Designing a nanobody against a Streptomyces anti-sigma factor antagonist

The target was an anti-sigma factor antagonist from Streptomyces, possibly one domain of it: MSGALRVHIVEERGRLAVVAAAGDLDMSTAGDFHNAATGLIAEHPDLVVDLAGVEFCDSSGFNALLRVQRRVHEAGGRFALAAAPEPVARLLTLAGGGDDLFALYRGWEQGAEALSR

The starting nanobody, numbered sequentially like the target: QVQLVESGGGLVQAGGSLRLSCAASGFTYDPIAMAWYRQAPGKEREWVAAILIAWDIIKYADSVKGRFTISRDNAKNTVYLQMNSLKPEDTAVYYCYVLTRREYWGQGTQVTVSA

This is the structural model for those sequences.
């Protein structure tokens, strides 16, 4: 349970933080992910989540990403996702129904650059 | 082992209707999403309709809204696509898609709409 998802900080500078998630983003890990990500918002309201290591994401994981985005936006920040593996990217696309629910970049570096403008 | 078997394709005149079925079996994990995609000759495979099972939300591509209806039979793990008011531009191979912990694709069923 607690070892199924790892979250670590990739980059911190000014308003920006980049966090990476690895493992399963699901009902058992969504709460820990949410807490780790939102814990950064007070000092770093602009947030990129690097999903390259995410092996599985279900509806609980998707909802956690939405909740983090909402908290970032409430703090006056900008939110982006990066490097989503194909199954995760497909879930995000289907959930949006053709609308982009998230700003999505190929890599965290591109997302960080975009949010720094 | 997971199997997705599409049926219901065929030749139909413009304005007609077809109903596609996808019988899904062999899953170890419950599906997160079920969808239909299509691919016309020389084009990229494109999304048509989806059921997001955990949210009980249904989504459609703009090009098919009002004409196509996706549904499922939970007891049989079967997903359907009712296609009404068919147009020649709907001609394509239609693929069933199921997402669990892995992605699964059917072999496809041909739909041909003549003018």
């Amino acid at each position: 349970m607690s070892g199924a998802l790892r979250v670590h900080i990739v980059e911190e500078r000014g308003r920006l933080a980049v966090v990476a998630a690895a493992g399963d983003l699901d009902m058992s890990t969504a709460g820990d992910f949410h807490n780790a990500a939102t814990g950064l918002i007070a000092e770093h309201p602009d947030l990129v989540v690097d999903l390259a290591g995410v092996e599985f994401c279900d509806s609980s994981g998707f909802n956690a990403l939405l909740r983090v985005q909402r908290r970032v936006h409430e703090a006056g920040g900008r939110f982006a996702l990066a490097a989503a593996p194909e199954p995760v990217a497909r879930l995000l696309t289907l959930a949006g129904g053709g609308d982009d629910l998230f700003a999505l970049y190929r890599g965290w570096e591109q997302g960080a650059e975009a949010l720094s403008r | 082992q997971v199997q997705l078997v599409e049926s219901g394709g065929g030749l139909v005149q413009a304005g007609g209707s077809l109903r596609l079925s996808c019988a899904a079996s062999g899953f170890t994990y419950d599906p997160i999403a079920m969808a239909w995609y299509r691919q016309a000759p020389g084009k990229e495979r494109e999304w048509v309709a989806a059921i997001l099972i955990a949210w009980d939300i249904i989504k459609y591509a703009d090009s098919v809204k009002g004409r196509f209806t996706i549904s499922r039979d939970n007891a049989k793990n079967t997903v359907y696509l009712q296609m009404n008011s068919l147009k020649p531009e709907d001609t394509a191979v239609y693929y069933c898609y199921v997402l669990t912990r892995r992605e699964y694709w059917g072999q496809g069923t041909q739909v041909t709409v003549s003018a």

All structures and binding outcomes here were computed, and none was measured.

The first variant put valine in place of the binder's Arg101 and glutamine in place of Glu103, both in CDR3. Predicted affinity fell sharply. The original residues had formed salt bridges with the target's Asp24 and Arg90, respectively. The variant could not be placed reliably, but neutral side chains cannot keep those charge pairs, which probably mattered.

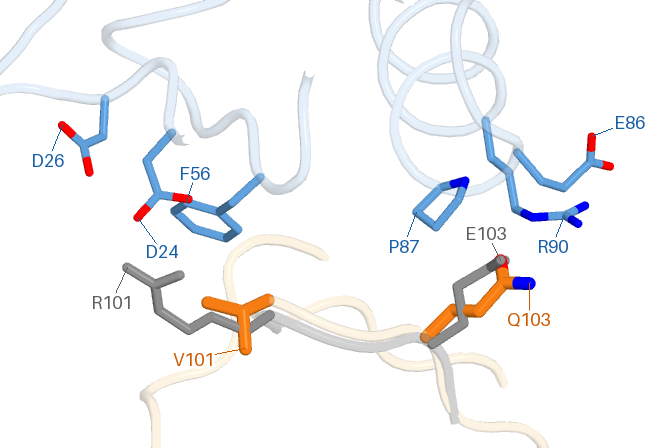
Valine at 101 and glutamine at 103, overlaid on the earlier pose near target Asp24 and Arg90, with old side chains gray, new ones orange and target residues blue. In every panel, a dashed line is a polar contact in that particular model; the discussion ignores those that don't recur across predictions.

With aspartate in place of Tyr97 and histidine in place of Leu99, the nanobody was predicted to bind worse. Tyr97 had rested against the target's Arg90, whereas aspartate only grazed Leu94, despite a charge that might have suited arginine. Histidine kept leucine's contact with target Leu91. The binder's Arg101 gained a salt bridge to Asp26, but its Trp55 lost a hydrogen bond to Asn63.

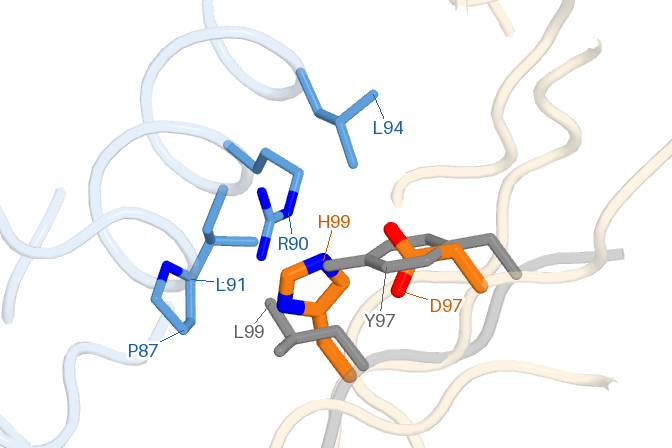
Aspartate at 97 and histidine at 99 near target Arg90, Leu91 and Leu94.

Phenylalanine in place of the binder's Lys59 and isoleucine in place of Arg101 lowered predicted affinity. Lys59, in CDR2, had lain against the target's Gly97. No dependable pose emerged, though isoleucine could not have paired with target Asp24 as arginine did.

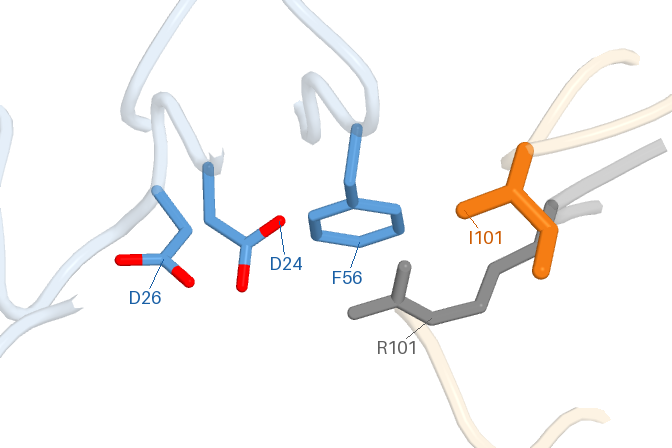
Isoleucine at 101 near target Asp24, Asp26 and Phe56.

Isoleucine in place of both Ala50 and Leu52 in CDR2 was also predicted to bind worse. Both original residues had touched the target's Leu94. Branching next to the backbone may have fitted poorly there, although the pose was too uncertain to tell.

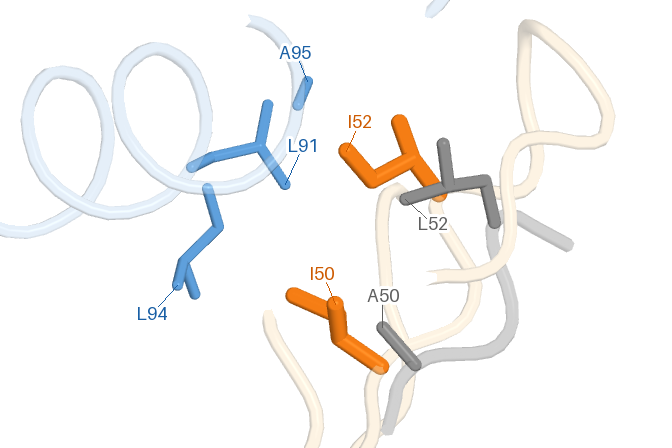
Isoleucines at 50 and 52 near target Leu94 and Ala95.

The next variant had isoleucine in place of Ala50 and glycine in place of Leu52, and predicted affinity fell steeply. Its pose was unresolved. Differing from the previous variant only at 52, it suggested that a hydrophobic side chain facing target Leu94 and Ala95 was better than none.

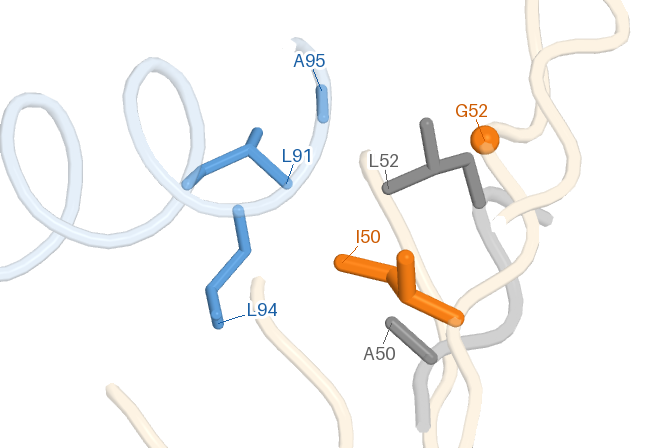
Isoleucine at 50 and glycine at 52 near target Leu91, Leu94 and Ala95.

Histidine in place of Leu99 and phenylalanine in place of Arg101 reduced predicted affinity. A ring might have preserved arginine's packing on the target's Phe56, but not its salt bridge. Without a trustworthy pose, the new contacts were unknown.

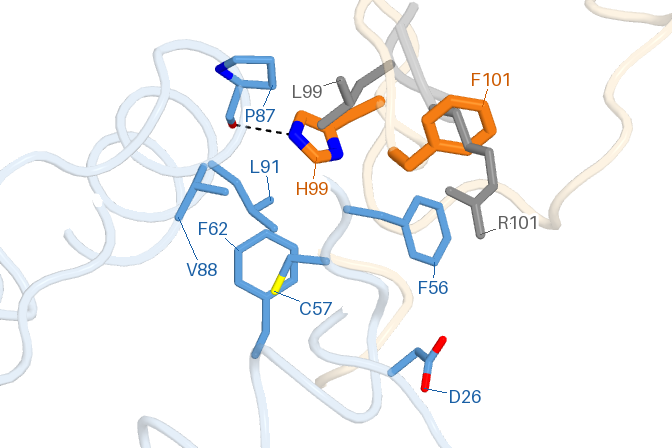
Histidine at 99 and phenylalanine at 101 near target Phe56 and Leu91.

Tyrosine in place of both Ile32 and Arg101 was predicted to bind much worse. Ile32, in CDR1, had shared the target's Phe56 with Arg101 and also touched Asp58. The variant found no reliable placement, so crowding and lost charge were only possible explanations.

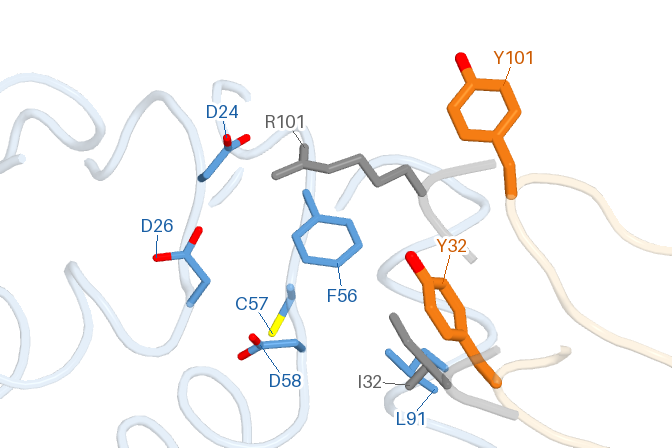
Tyrosines at 32 and 101 near target Asp24, Phe56 and Asp58.

With glycine in place of both Ala54 and Asp56 in the binder's CDR2, predicted affinity rose sharply. Position 54 only brushed the target's Ser59 before and after, and 56 had no lasting contact. Elsewhere, the binder's Leu52 lost touch with Ala95, and its Glu103 came near the like-charged Glu86. These contacts did not explain the gain. The glycines may have let the loop around Trp55 turn with less strain. This variant became the incumbent, and both mutations were carried forward.

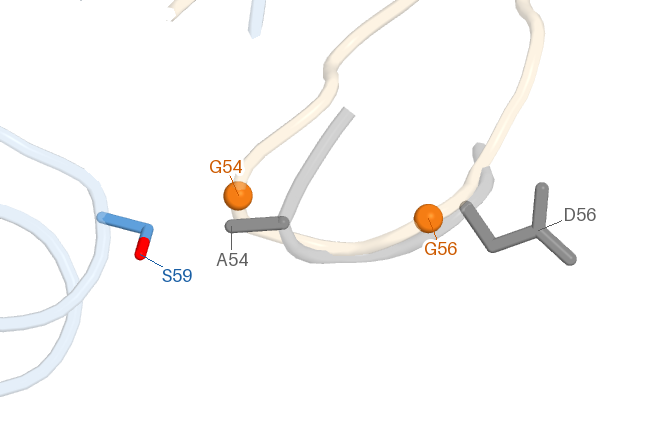
Glycines at 54 and 56 with target Ser59.

Phenylalanine in place of Leu52 and valine in place of Leu99 brought a large fall in predicted affinity. The ring added target Leu91 and Ala95 to leucine's contact with Leu94, while valine kept Leu91 but lost Pro87. The binder's Trp55 lost its packing on Leu91 and its hydrogen bond to Asn63, so the larger neighbor may have displaced it.

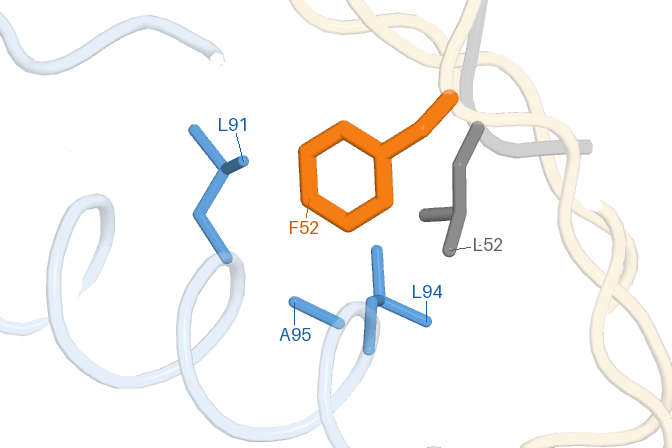
Phenylalanine at 52 near target Leu91, Leu94 and Ala95.

The variant with proline in place of Leu99 and aspartate in place of Glu103 was predicted to bind far worse than the incumbent. Its pose was uncertain. Proline may have distorted CDR3, and the shorter acid may have struggled to reach the target's Arg90.

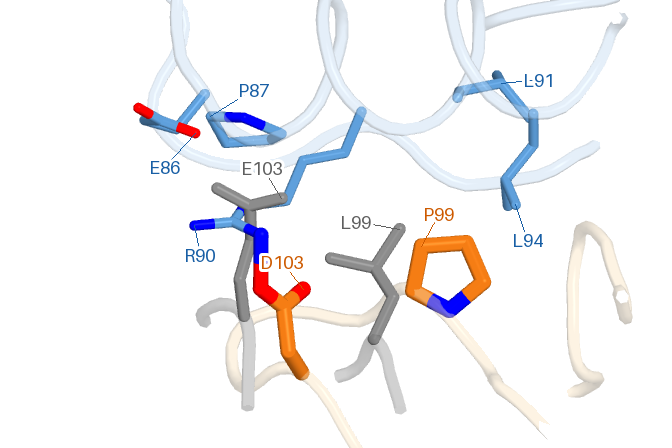
Proline at 99 and aspartate at 103 near target Pro87, Arg90 and Leu91.

Tyrosine in place of Ala33 and phenylalanine in place of Arg101 cut predicted affinity heavily. Ala33 had scarcely reached the target's Leu94, and no convincing pose showed where a ring would go. The charge that paired with target Asp24 was again missing.

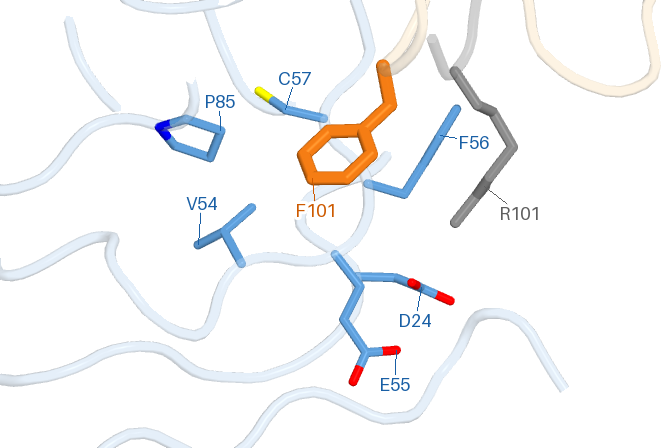
Phenylalanine at 101 near target Asp24 and Phe56.

With isoleucine in place of Ala35 and tyrosine in place of the binder's Lys59, predicted affinity fell. Isoleucine packed on the target's Leu94, which alanine had only skimmed. Tyrosine retained lysine's hydrogen bond to the backbone of target Ala95 and also lay against Leu94 and Gly97. The binder's Tyr37 and Tyr97 gained hydrogen bonds to Arg90, but its Trp47, Trp55 and Tyr97 each gave up a contact. The added packing brought no net benefit, for reasons the contacts left unclear.

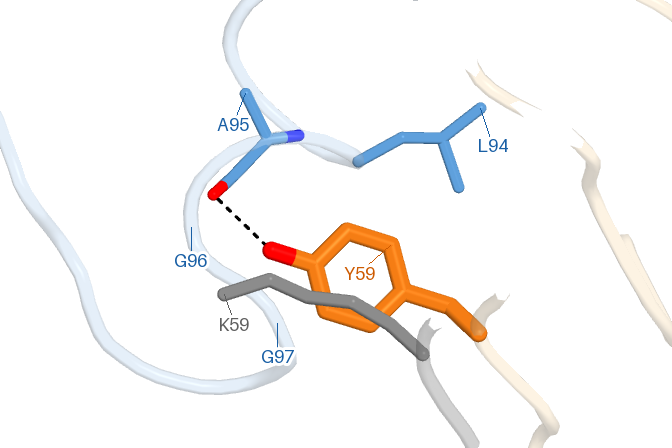
Tyrosine at 59 near target Leu94, Ala95 and Gly97.

Phenylalanine in place of both Leu52 and Trp55 was predicted to bind much worse. The pose shifted, with position 52 leaving the target's Leu94 for Phe62, Leu91, Leu92 and Leu101. Tryptophan had covered target Ser59, Phe62, Leu91 and Ala95, whereas its replacement lay against Asn63 and Leu66. The binder's Ile32 also left Phe56, and its Tyr97 left Arg90. The new hydrophobic contacts apparently did not compensate.

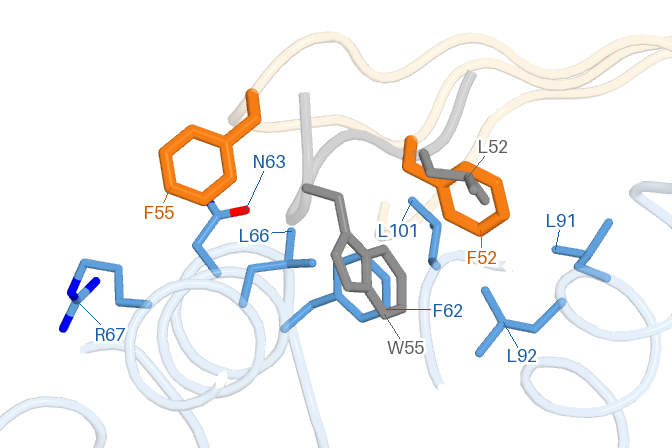
Phenylalanines at 52 and 55 near target Phe62, Asn63 and Leu91, with the old binder overlaid on the new pose.

Predicted affinity dropped steeply with methionine in place of Trp55 and arginine in place of Tyr97. No pose was reliable. Methionine lacked the broad ring that had covered the target's Phe62, and arginine may have been repelled by target Arg90.

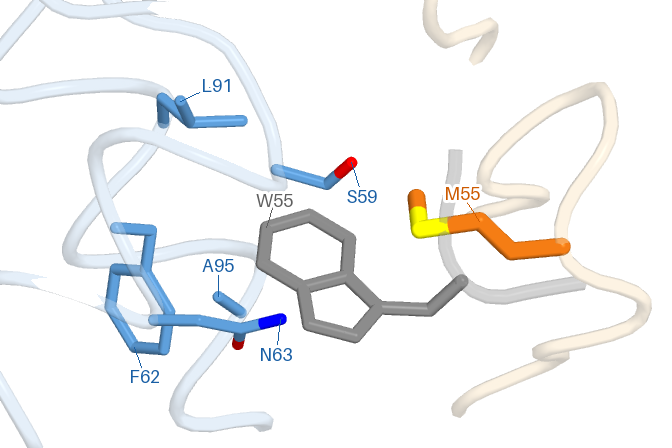
Methionine at 55, overlaid on the earlier pose near target Ser59, Phe62 and Leu91.

Asparagine in place of Trp55 and leucine in place of Lys59 left the nanobody predicted to bind far worse. Asparagine only grazed the target's Ser59 and Asn63, abandoning tryptophan's hydrophobic contacts. Leucine touched target Ala95 and Gly97 but could not supply lysine's hydrogen bond. Either loss could have contributed.

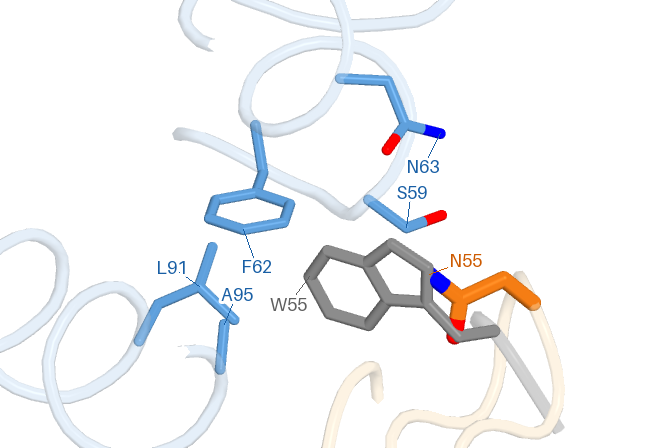
Asparagine at 55 near target Ser59, Phe62 and Asn63.

Leucine in place of Ile32 and glycine in place of Leu52 lowered predicted affinity greatly. The variant could not be positioned with confidence, but glycine again removed a side chain that had packed on the target's Leu94.

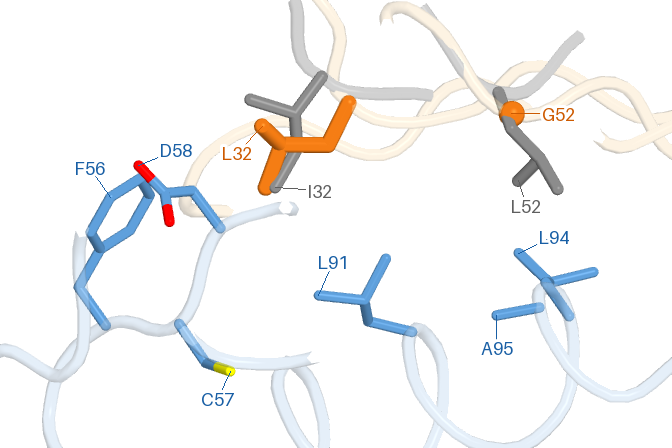
Leucine at 32 and glycine at 52 near target Phe56, Asp58 and Leu94.

A variant with arginine in place of Tyr97 and histidine in place of Arg101 was predicted to bind much worse. It adopted a different pose, in which the new arginine hydrogen-bonded to the backbone of target Leu94 instead of packing on Arg90. Histidine hardly touched target Asp58 and Leu91. The loss of the Asp24 salt bridge and the Phe56 packing probably contributed.

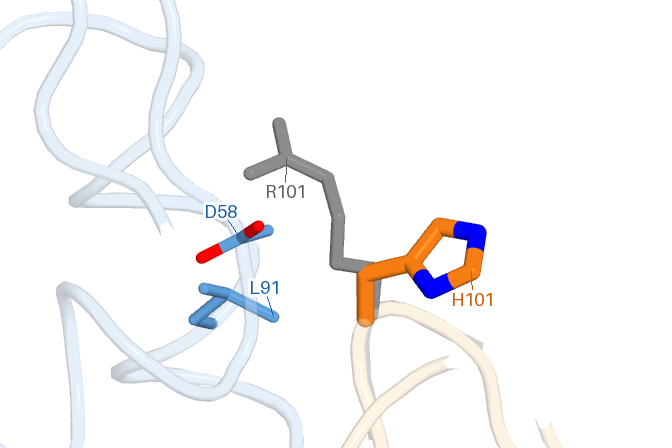
Histidine at 101 near target Asp58 and Leu91, with the old binder overlaid on the new pose.

With leucine in place of Ile32 and serine in place of Thr100, predicted affinity fell. Leucine kept the target's Phe56 and Asp58 but lost Leu91, while serine, like threonine, only brushed Phe56. That hinted that side-chain shape mattered at 32, though neither mutation was tested alone.

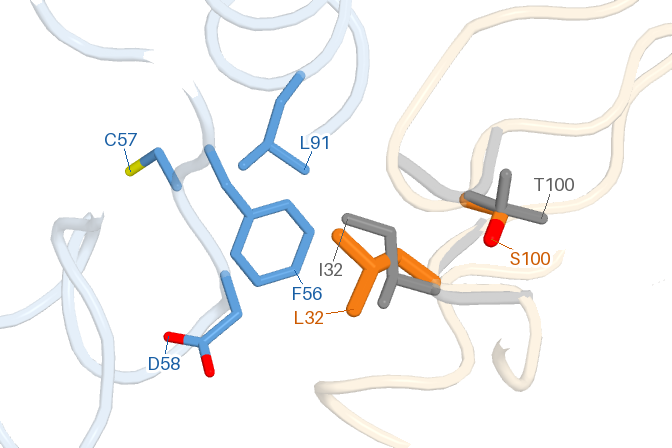
Leucine at 32 and serine at 100 near target Phe56, Asp58 and Leu91.

With asparagine in place of Leu99 and alanine in place of Thr100, predicted affinity rose. Asparagine kept the target's Leu91 but not Pro87, and alanine made no persistent contact. The binder's Gly54 gained a backbone hydrogen bond to Ser59, its Leu52 regained Ala95, and its Glu103 no longer sat close to Glu86. Trp55 gained target Asp58 while losing Leu91 and the Asn63 hydrogen bond. A small resettling of the interface may have helped. This variant became the incumbent.

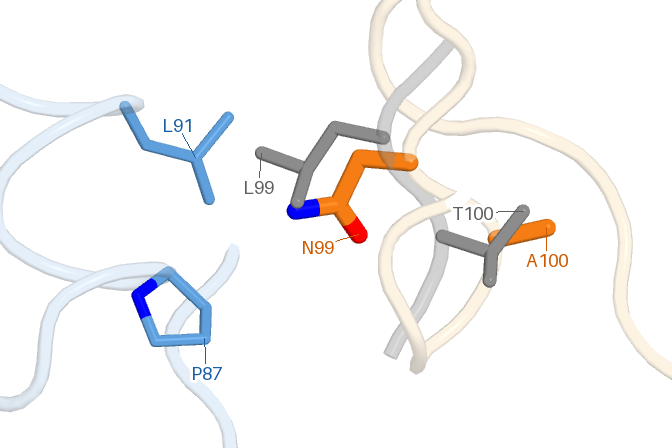
Asparagine at 99 and alanine at 100 near target Pro87 and Leu91.

That design, carrying Gly54, Gly56, Asn99 and Ala100, was the best overall. It was predicted to bind far better than the start, with moderate confidence in its modelled interface: QVQLVESGGGLVQAGGSLRLSCAASGFTYDPIAMAWYRQAPGKEREWVAAILIGWGIIKYADSVKGRFTISRDNAKNTVYLQMNSLKPEDTAVYYCYVNARREYWGQGTQVTVSA

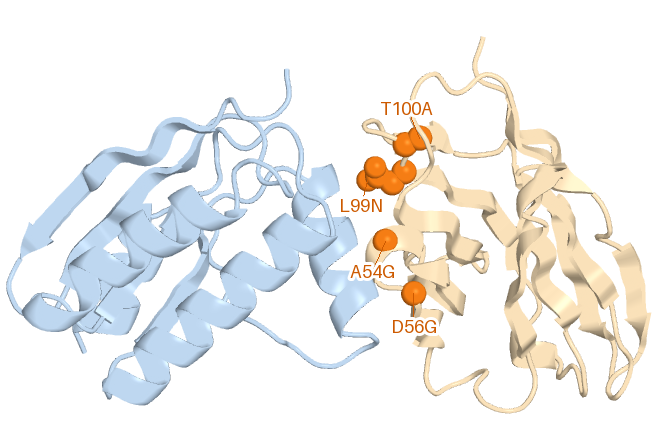
The final complex, with the target pale blue, the binder pale orange and side chains that differ from the start as orange spheres.

The predictions favored a hydrophobic center flanked by charge pairs, although mutations always came in twos, so individual preferences were inferred. In the center, the binder's Trp47, Ala50 and Leu52 covered target Leu94, its Trp55 spread a large ring over Ser59 and Phe62, and its Ile32 fitted against Phe56 and Asp58. On one flank, binder Arg101 supplied a long, positive side chain for Asp24. On the other, binder Glu103 paired with Arg90, surrounded by the binder's aromatic Tyr37, Tyr97 and Trp105.

The favored changes lay beside these anchors: glycines at binder positions 54 and 56, and asparagine with alanine at 99 and 100. The predictions argued against replacing Arg101, Glu103 or Trp55, putting a charge at 97, exchanging Leu52 for glycine or a ring, or adding bulk around target Leu94 merely to gain contact.